# Fitting a nanobody to a YdeI/OmpD-like protein

A surface that mixes hydrocarbon with charged groups poses a double problem: a binder must cover the greasy parts while compensating any polar group it takes out of water. This largely helical site, on a bacteriocin resistance YdeI/OmpD-like protein from Pseudomonadota, is such a surface.

The target sequence, possibly one domain of the protein: MLPSGMREIEKAKQDGRWEAAYTSASNSVVPDDLLAALDANPKASAFFATLNGRNRYAILYRIQNAKKPATRVRKIEEFIDMLNRGETIHS

The starting nanobody: QWQLVESGGGLVQAGGSLRLSCTASGFTLSTLDLGWYRQTAGNEREWVAFITISGSAYYADSVKGRFTISRDNAKNTVYLQMNSLKPEDTAVYYCAAILLRWFQNSWGQGTPVTVSS

Folding the sequences together gives this model.
């Protein structure tokens, strides 16, 4: 009967009250299509969730810059495959 | 004030075991994905283990079969059981609370682990 505790963390995140000292790489949001692909791929999600800011941004940037829908879909699939293998864009 | 505090590190001989703990204060871990990372001097932080909200666990290849991540939501704590330790496991170990959509990690101060040969 404390359903609000977890939602309070999510609200604090949206309100910018989460600990900002750990977010120097920015507060970039995972886009909905990538999030859906990650949710469908638990192993890729587990690895993605632990990436450093440099490697997270590298993935988001390349998806954001894919201008054609078919290219964007292919990029997401490629990154899911990479994440399933435990690989990153940067070393 | 949201805080993560790691404990349980120390000096251990190769082949030995340690159990790391990470307790949150100021927020509840039960709706968060949690992870353990480690870092040696001069290197980027290496992912070690990840546990989902539902309790599914995932591991880096270098620790599979030797390390086990678990959570105790009643104690607001995540654990890393480290068995069959090797000198290569020497590092400072950090826990993280993760919101996947927002990709913001909250880190503790770390607990050092030294594995001697």
């Amino acid at each position: 009967m404390l359903p609000s505790g977890m939602r309070e963390i999510e609200k604090a995140k949206q309100d910018g009250r989460w600990e900002a000292a750990y977010t120097s790489a920015s507060n970039s949001v995972v886009p909905d299509d990538l999030l859906a692909a990650l949710d469908a791929n638990p192993k890729a999600s587990a690895f993605f969730a632990t990436l450093n800011g440099r490697n997270r941004y590298a993935i988001l940037y390349r998806i954001q810059n894919a201008k054609k829908p078919a290219t964007r879909v292919r990029k997401i699939e490629e990154f899911i495959d990479m994440l399933n293998r435990g690989e990153t864009i940067h070393s | 004030q949201w805080q993560l505090v790691e404990s349980g590190g120390g000096l251990v001989q190769a082949g030995g075991s340690l159990r790391l703990s990470c307790t949150a204060s100021g927020f509840t871990l039960s709706t968060l994905d949690l992870g353990w990372y480690r870092q040696t001097a001069g290197n980027e932080r290496e992912w070690v283990a990840f546990i989902t909200i539902s309790g599914s666990a995932y591991y880096a290849d270098s620790v599979k079969g030797r390390f086990t991540i678990s959570r105790d939501n009643a104690k607001n704590t995540v654990y890393l059981q480290m068995n069959s330790l090797k000198p290569e496991d020497t590092a400072v170990y950090y826990c993280a609370a993760i919101l996947l959509r927002w990709f913001q990690n909250s880190w503790g101060q770390g607990t050092p682990v030294t594995v001697s040969s």

Every structure and outcome here reflects how a prediction model sees the interface, and none comes from an experiment. Numbering runs sequentially along each chain, without an antibody scheme. Each trial is compared with the parent sequence, the best design so far, and its mutations carry forward only if it does better.

## CDR3 and the CDR2 face

Trial 1 makes Phe103→Gly + Gln104→Leu in the binder's CDR3. The starting design cannot be placed reliably, so neither old residue has known partners. The modelled interface improves, and this becomes the parent sequence. Leu104 lies against target Trp18, while Gly103 grazes target Arg56. Leucine suits an indole face and glycine may let the loop turn, though their contributions cannot be separated.

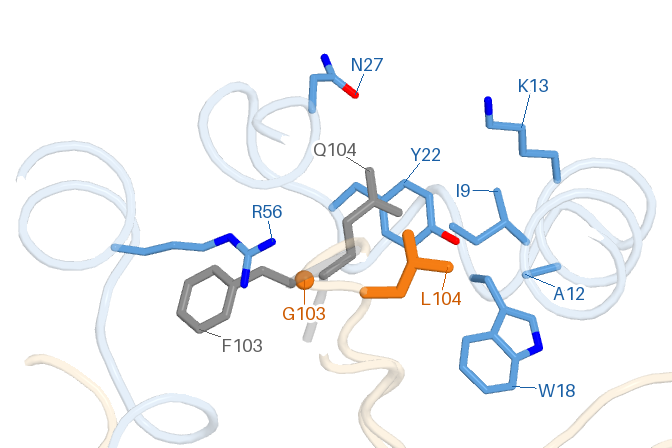
Phe103→Gly + Gln104→Leu near target Trp18 and Arg56, with old side chains gray, new ones orange and target residues blue. Only one of the repeated predictions is pictured each time, with dashes for its possible hydrogen bonds; only those that persist from model to model count as bonds in the text.

Trial 2 is Phe50→Tyr + Leu100→Gly. Binder Phe50, in CDR2, covers target Ala46 and Ala49, and Leu100 sits among target Leu35, Leu38, Phe48 and Ala49, its backbone hydrogen-bonded to Arg56. The variant is predicted to bind worse and has no dependable pose. Glycine probably leaves that hydrophobic patch bare, although the added hydroxyl could also interfere.

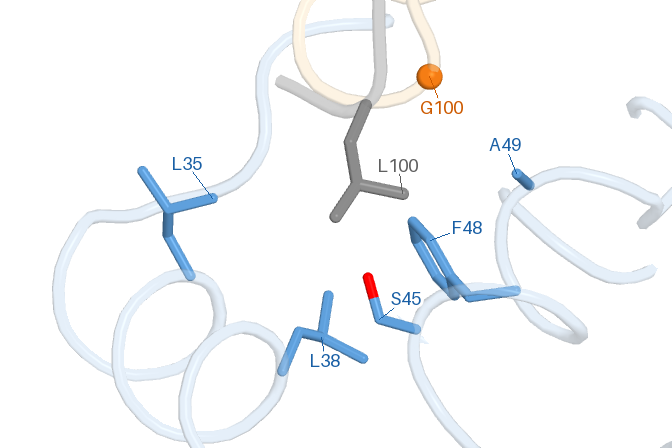
Leu100→Gly beside target Leu35, Leu38, Phe48 and Ala49.

Trial 3 changes the same two hydrophobic contacts with Phe50→Glu + Leu100→Tyr. It underperforms badly in silico, and its placement is uncertain. A carboxylate would gain little against alanine methyl groups, and tyrosine may be too large for leucine's place.

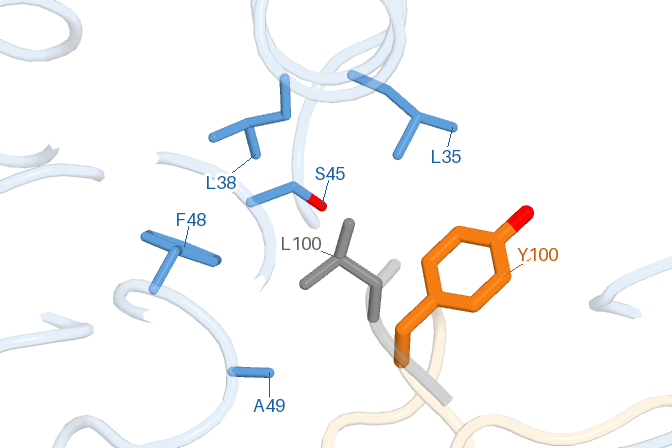
Leu100→Tyr laid onto the parent's pose, among target Leu35, Leu38 and Phe48.

In trial 4 the mutations are Arg101→Ile + Trp102→Phe. Binder Arg101 lies along target Val29 and Leu35, forms a salt bridge with Asp32, and hydrogen-bonds to Val30 and Arg56. Trp102 touches target Met6, Ile9 and Val29. The pair is expected to hurt. No reliable pose remains, but isoleucine cannot make the salt bridge, which is a plausible cost.

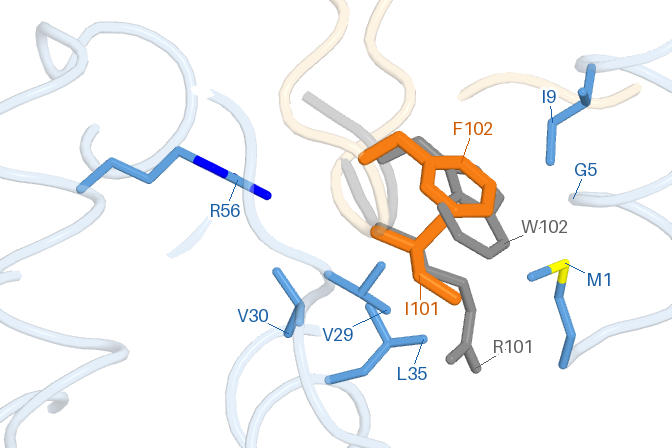
Arg101→Ile + Trp102→Phe with target Ile9, Val29, Val30 and Leu35.

## Around target Pro42 and Trp18

Trial 5 brings Tyr58→Asp + Asn105→Ile. Tyr58, in CDR2, rests on target Pro42 and Ala46, while Asn105, in CDR3, only brushes target Trp18 and Ala21. The modelled interface improves greatly, and both mutations are kept.

Asp58 meets target Pro42 and Lys43, where its negative charge may be welcome. Ile105 touches target Ala21 and makes a main-chain hydrogen bond with Glu19. Elsewhere, binder Thr52 gains hydrogen bonds to target Asp39, and framework Tyr37 gains one to the backbone of target Ala46, though Leu100 leaves target Phe48. Better seating of the whole CDR2 face may explain the gain.

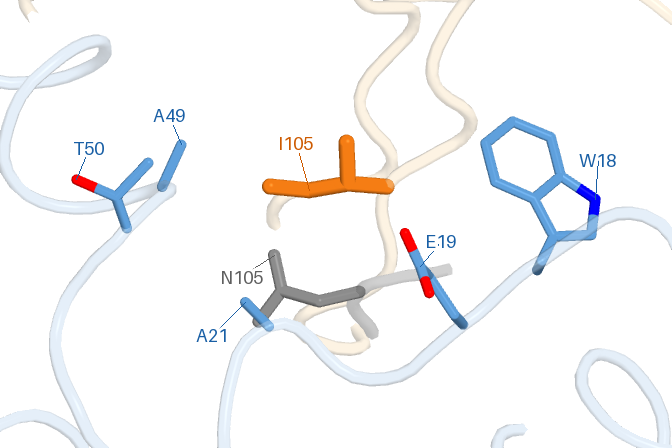
Asn105→Ile near target Trp18, Glu19 and Ala21.

Trial 6 tests Thr52→Ser + Leu99→Ile. Thr52 hydrogen-bonds to both the side chain and backbone of target Asp39 and touches Pro42; Leu99 leans on target Trp18. The pair is predicted to destabilize the complex severely. Ile99 retains its contact, but Ser52 hardly reaches Asp39, and binder Ile53 and Ser54 lose their backbone bonds to it. Threonine's methyl group may help hold this turn in position.

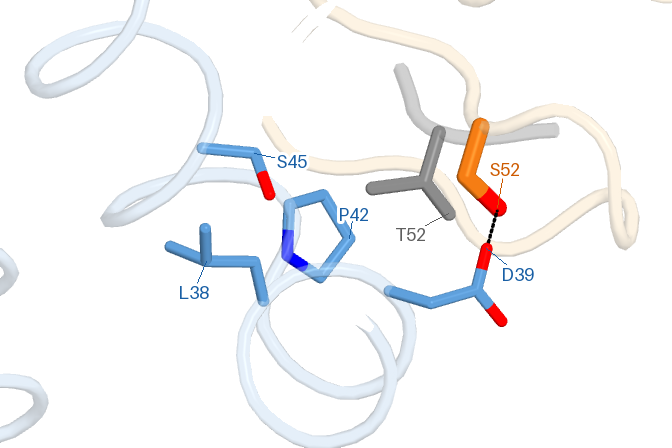
Thr52→Ser beside target Asp39 and Pro42.

Trial 7, Trp102→Gln + Leu104→Ser, replaces a tryptophan touching target Ile9 and Val29 and a leucine touching target Lys13 and Trp18. Predicted binding is about the same, so the parent sequence stays. Gln102 skims target Arg56, Ser104 has no lasting partner, and binder Leu32 and Leu99 also leave Trp18. These hydrophobic contacts appear dispensable.

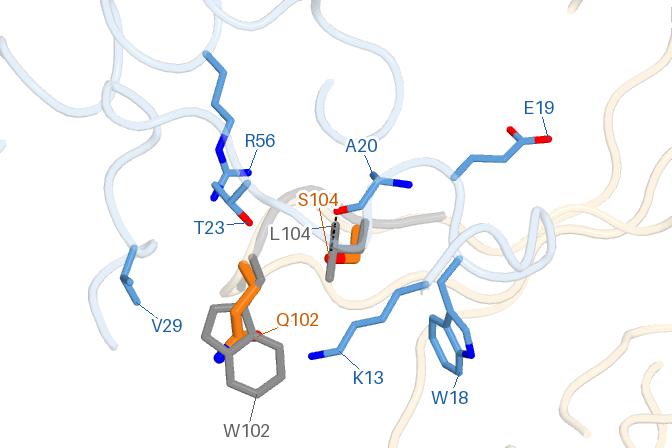
Trp102→Gln + Leu104→Ser with target Lys13, Trp18, Val29 and Arg56.

Trial 8 introduces Leu32→Tyr + Ser106→Val. Both old residues, in CDR1 and CDR3 respectively, touch target Trp18, and Ser106 hydrogen-bonds to the backbone of target Arg17. The variant outperforms the parent sequence in silico and replaces it. Tyr32 has no consistent contact, Val106 just reaches target Met6, and Leu100 gains target Ser45, while several other contacts disappear. The contacts do not readily explain this gain.

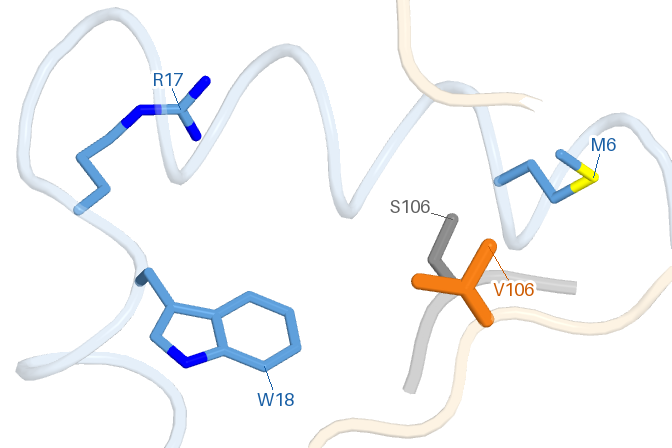
Ser106→Val near target Met6, Arg17 and Trp18.

## The target surface from Val29 to Ala49

Trial 9 combines Asp58→Trp + Arg101→His. Asp58 adjoins target Pro42 and Lys43, and Arg101 pairs with target Asp32 while lying over Val29 and Leu35. The modelled interface deteriorates sharply, leaving no trustworthy pose. Histidine is short and mostly neutral, and tryptophan is bulky and uncharged, so both positions probably lose charge complementarity.

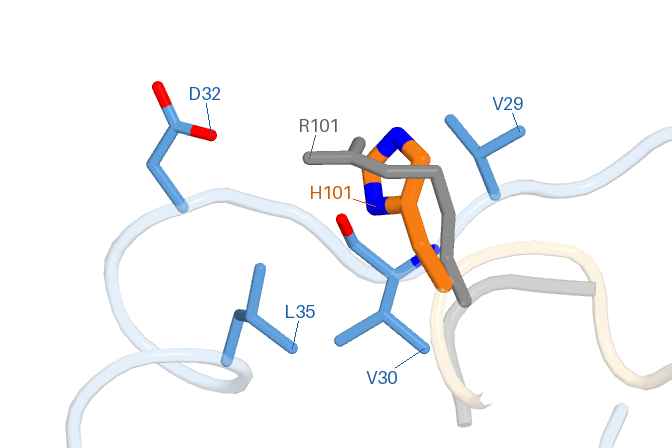
Arg101→His with target Val29, Val30, Asp32 and Leu35.

Trial 10 makes Thr52→Tyr + Val106→Phe, changing the threonine bonded to target Asp39 and the valine near target Met6. The design is predicted to bind much worse. In a shifted pose, Tyr52 hydrogen-bonds to the target backbone at Leu38 and Asp39, and Phe106 finds target Arg17. However, binder Ser54 loses its bonds to Asp39, and Phe50 leaves target Pro42. The larger rings seem to gain contacts by displacing others.

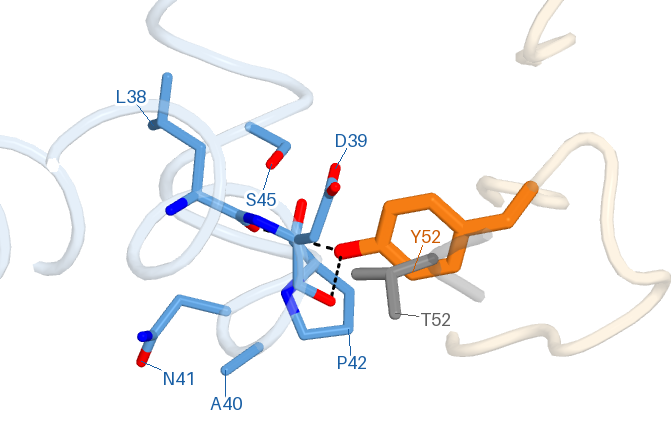
Thr52→Tyr beside target Leu38, Asp39 and Pro42.

Trial 11 is Leu100→Trp + Arg101→Trp. The leucine now nestles against target Leu38, Ser45 and Ala49, next to the arginine's salt bridge with target Asp32. These mutations are expected to hurt greatly. The binder cannot be located with confidence, perhaps because adjacent indoles crowd the site as the charge pair is lost.

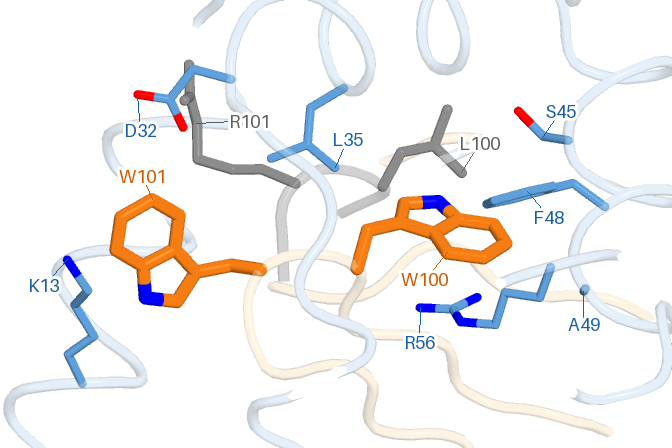
Leu100→Trp + Arg101→Trp among target Asp32, Leu35, Phe48 and Arg56.

In trial 12, Ile53→Gln + Asp58→Phe alters a glancing contact with target Asp39 and the contact with target Pro42 and Lys43. The variant underperforms by a wide margin in silico. Gln53 finds no stable partner, Phe58 keeps only Pro42, and the pose moves, breaking the bonds from binder Thr52 to Asp39. Those bonds were also absent with Tyr58, suggesting that a ring here unsettles CDR2.

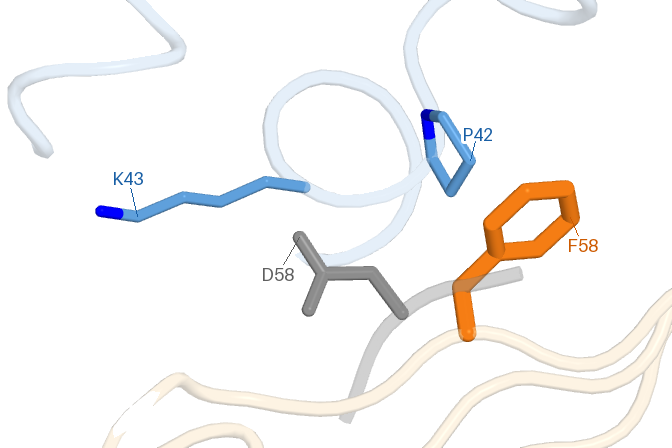
Asp58→Phe next to target Pro42 and Lys43.

## The CDR3 loop and the CDR2 turn

Trial 13 applies Arg101→Gly + Leu104→Asp to the arginine paired with target Asp32 and the leucine now against target Ile9 and Trp18. The change is predicted to destabilize the complex strongly. The pose shifts and Asp104 makes no steady contact, yet Gly101 keeps the backbone bonds to target Val30 and Arg56. Those bonds apparently do not suffice without the arginine side chain, though the new aspartate may share the blame.

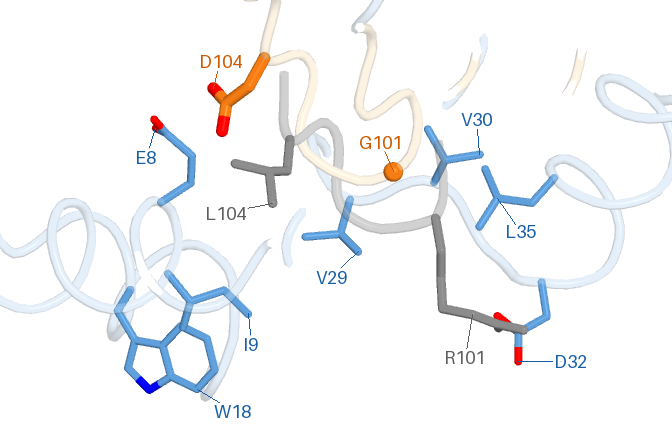
Arg101→Gly + Leu104→Asp with target Ile9, Trp18, Val30 and Asp32.

Trial 14 tests Trp102→Tyr + Ile105→Thr, whose old side chains touch target Val29 and Ala49 respectively. The modelled interface holds level, and the mutations are not kept. Tyr102 contacts target Gly5, Ile9 and Val29, while Thr105 bonds main chain to main chain with target Glu19. Retaining a ring and a β-branched residue may make this an even exchange.

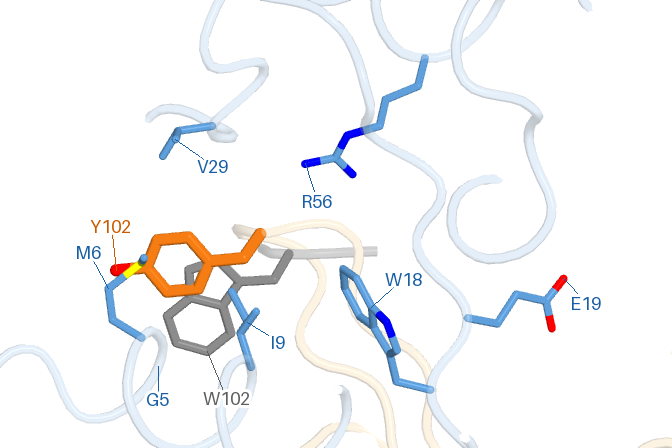
Trp102→Tyr near target Gly5, Ile9 and Val29.

Trial 15 puts Leu100→Met + Arg101→Tyr at the contacts with target Leu38, Ser45 and Ala49 and at the Asp32 salt bridge. The result is predicted to bind worse. Met100 extends to target Leu35 and Phe48, and Tyr101 touches target Pro3 and Val29 with its backbone bonds intact. Broader hydrophobic coverage seemingly fails to repay the missing charge pair.

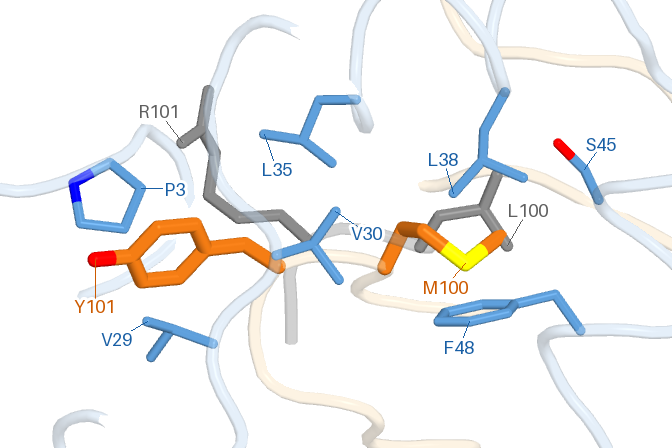
Leu100→Met + Arg101→Tyr among target Pro3, Val29, Leu35 and Phe48.

Trial 16, Thr52→Lys + Leu100→Thr, changes the hydrogen-bond partner of target Asp39 and the leucine beside target Leu38. The modelled interface deteriorates greatly. Lys52 forms a salt bridge with Asp39, but the hydrogen bonds from binder positions 52 and 54 vanish. Thr100 touches target Leu35 and Phe48 in place of leucine's hydrophobic partners. A flexible charge may be a poor substitute for a fitted turn, and threonine offers the patch less hydrocarbon.

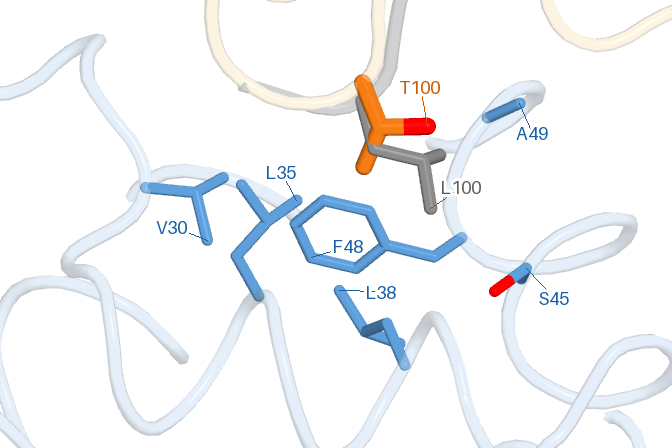
Leu100→Thr with target Leu35, Leu38 and Phe48.

Trial 17 makes Gly103→Tyr + Ile105→Leu. The glycine lightly contacts target Tyr22 and Arg56, and the isoleucine rests on target Ala49. This design is predicted to bind far worse. Tyr103 lies against target Ser24 and Arg56, Leu105 makes only marginal contacts, and binder Arg101 loses its backbone bond to Arg56. A ring at 103, also present in the starting design, may distort the loop.

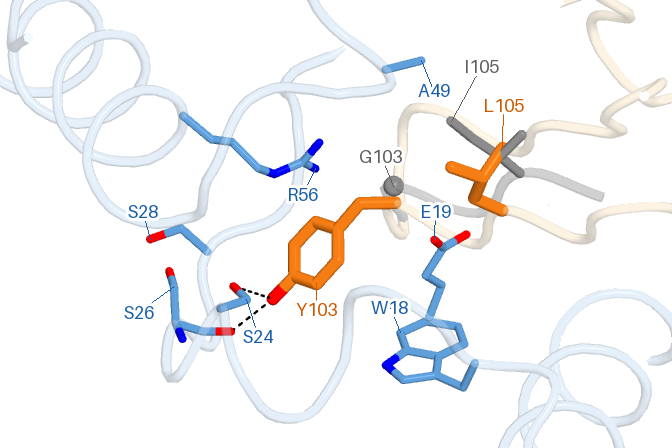
Gly103→Tyr + Ile105→Leu near target Ser24, Ala49 and Arg56.

## The whole interface

The best design comes from trial 8 and far outperforms the start in silico. It carries Leu32→Tyr + Tyr58→Asp + Phe103→Gly + Gln104→Leu + Asn105→Ile + Ser106→Val.

Its sequence: QWQLVESGGGLVQAGGSLRLSCTASGFTLSTYDLGWYRQTAGNEREWVAFITISGSADYADSVKGRFTISRDNAKNTVYLQMNSLKPEDTAVYYCAAILLRWGLIVWGQGTPVTVSS

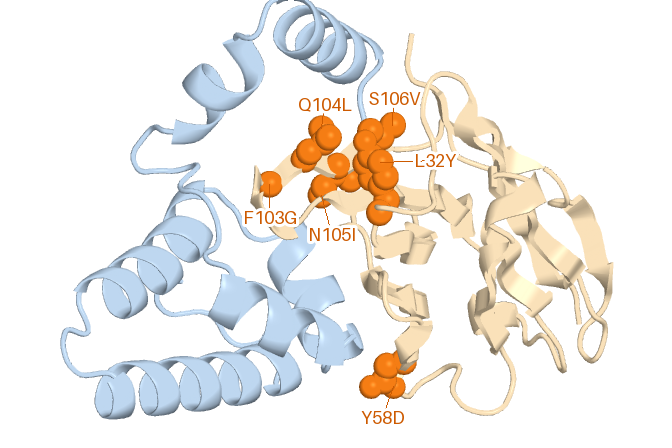
The final complex, with the target pale blue, the binder pale orange and side chains that differ from the start as orange spheres.

Because the mutations come in pairs, preferences at single positions remain inferences. In CDR3, the predictions favor a medium-sized aliphatic side chain at 100, with leucine against target Leu38, Ser45 and Ala49. At 101 they favor arginine, whose long stem covers target Val29 and Leu35 while its charge reaches Asp32. Glycine appears to suit 103. Positions 102, 104 and 105 are more permissive, each accepting a neutral polar residue.

In CDR2, the predictions favor the small hydroxyl-bearing Thr52 and Ser54 around target Asp39, Phe50 over target Pro42, Ser45 and Ala46, and a compact, acidic Asp58 beside target Lys43. Framework Tyr37 and Trp47 extend this face. The changes to avoid are aromatic rings at binder positions 52, 58, 100 or 103, a smaller residue at 100, loss of the positive charge at 101, and any new contact that comes at the expense of the hydrogen bonds to target Asp39.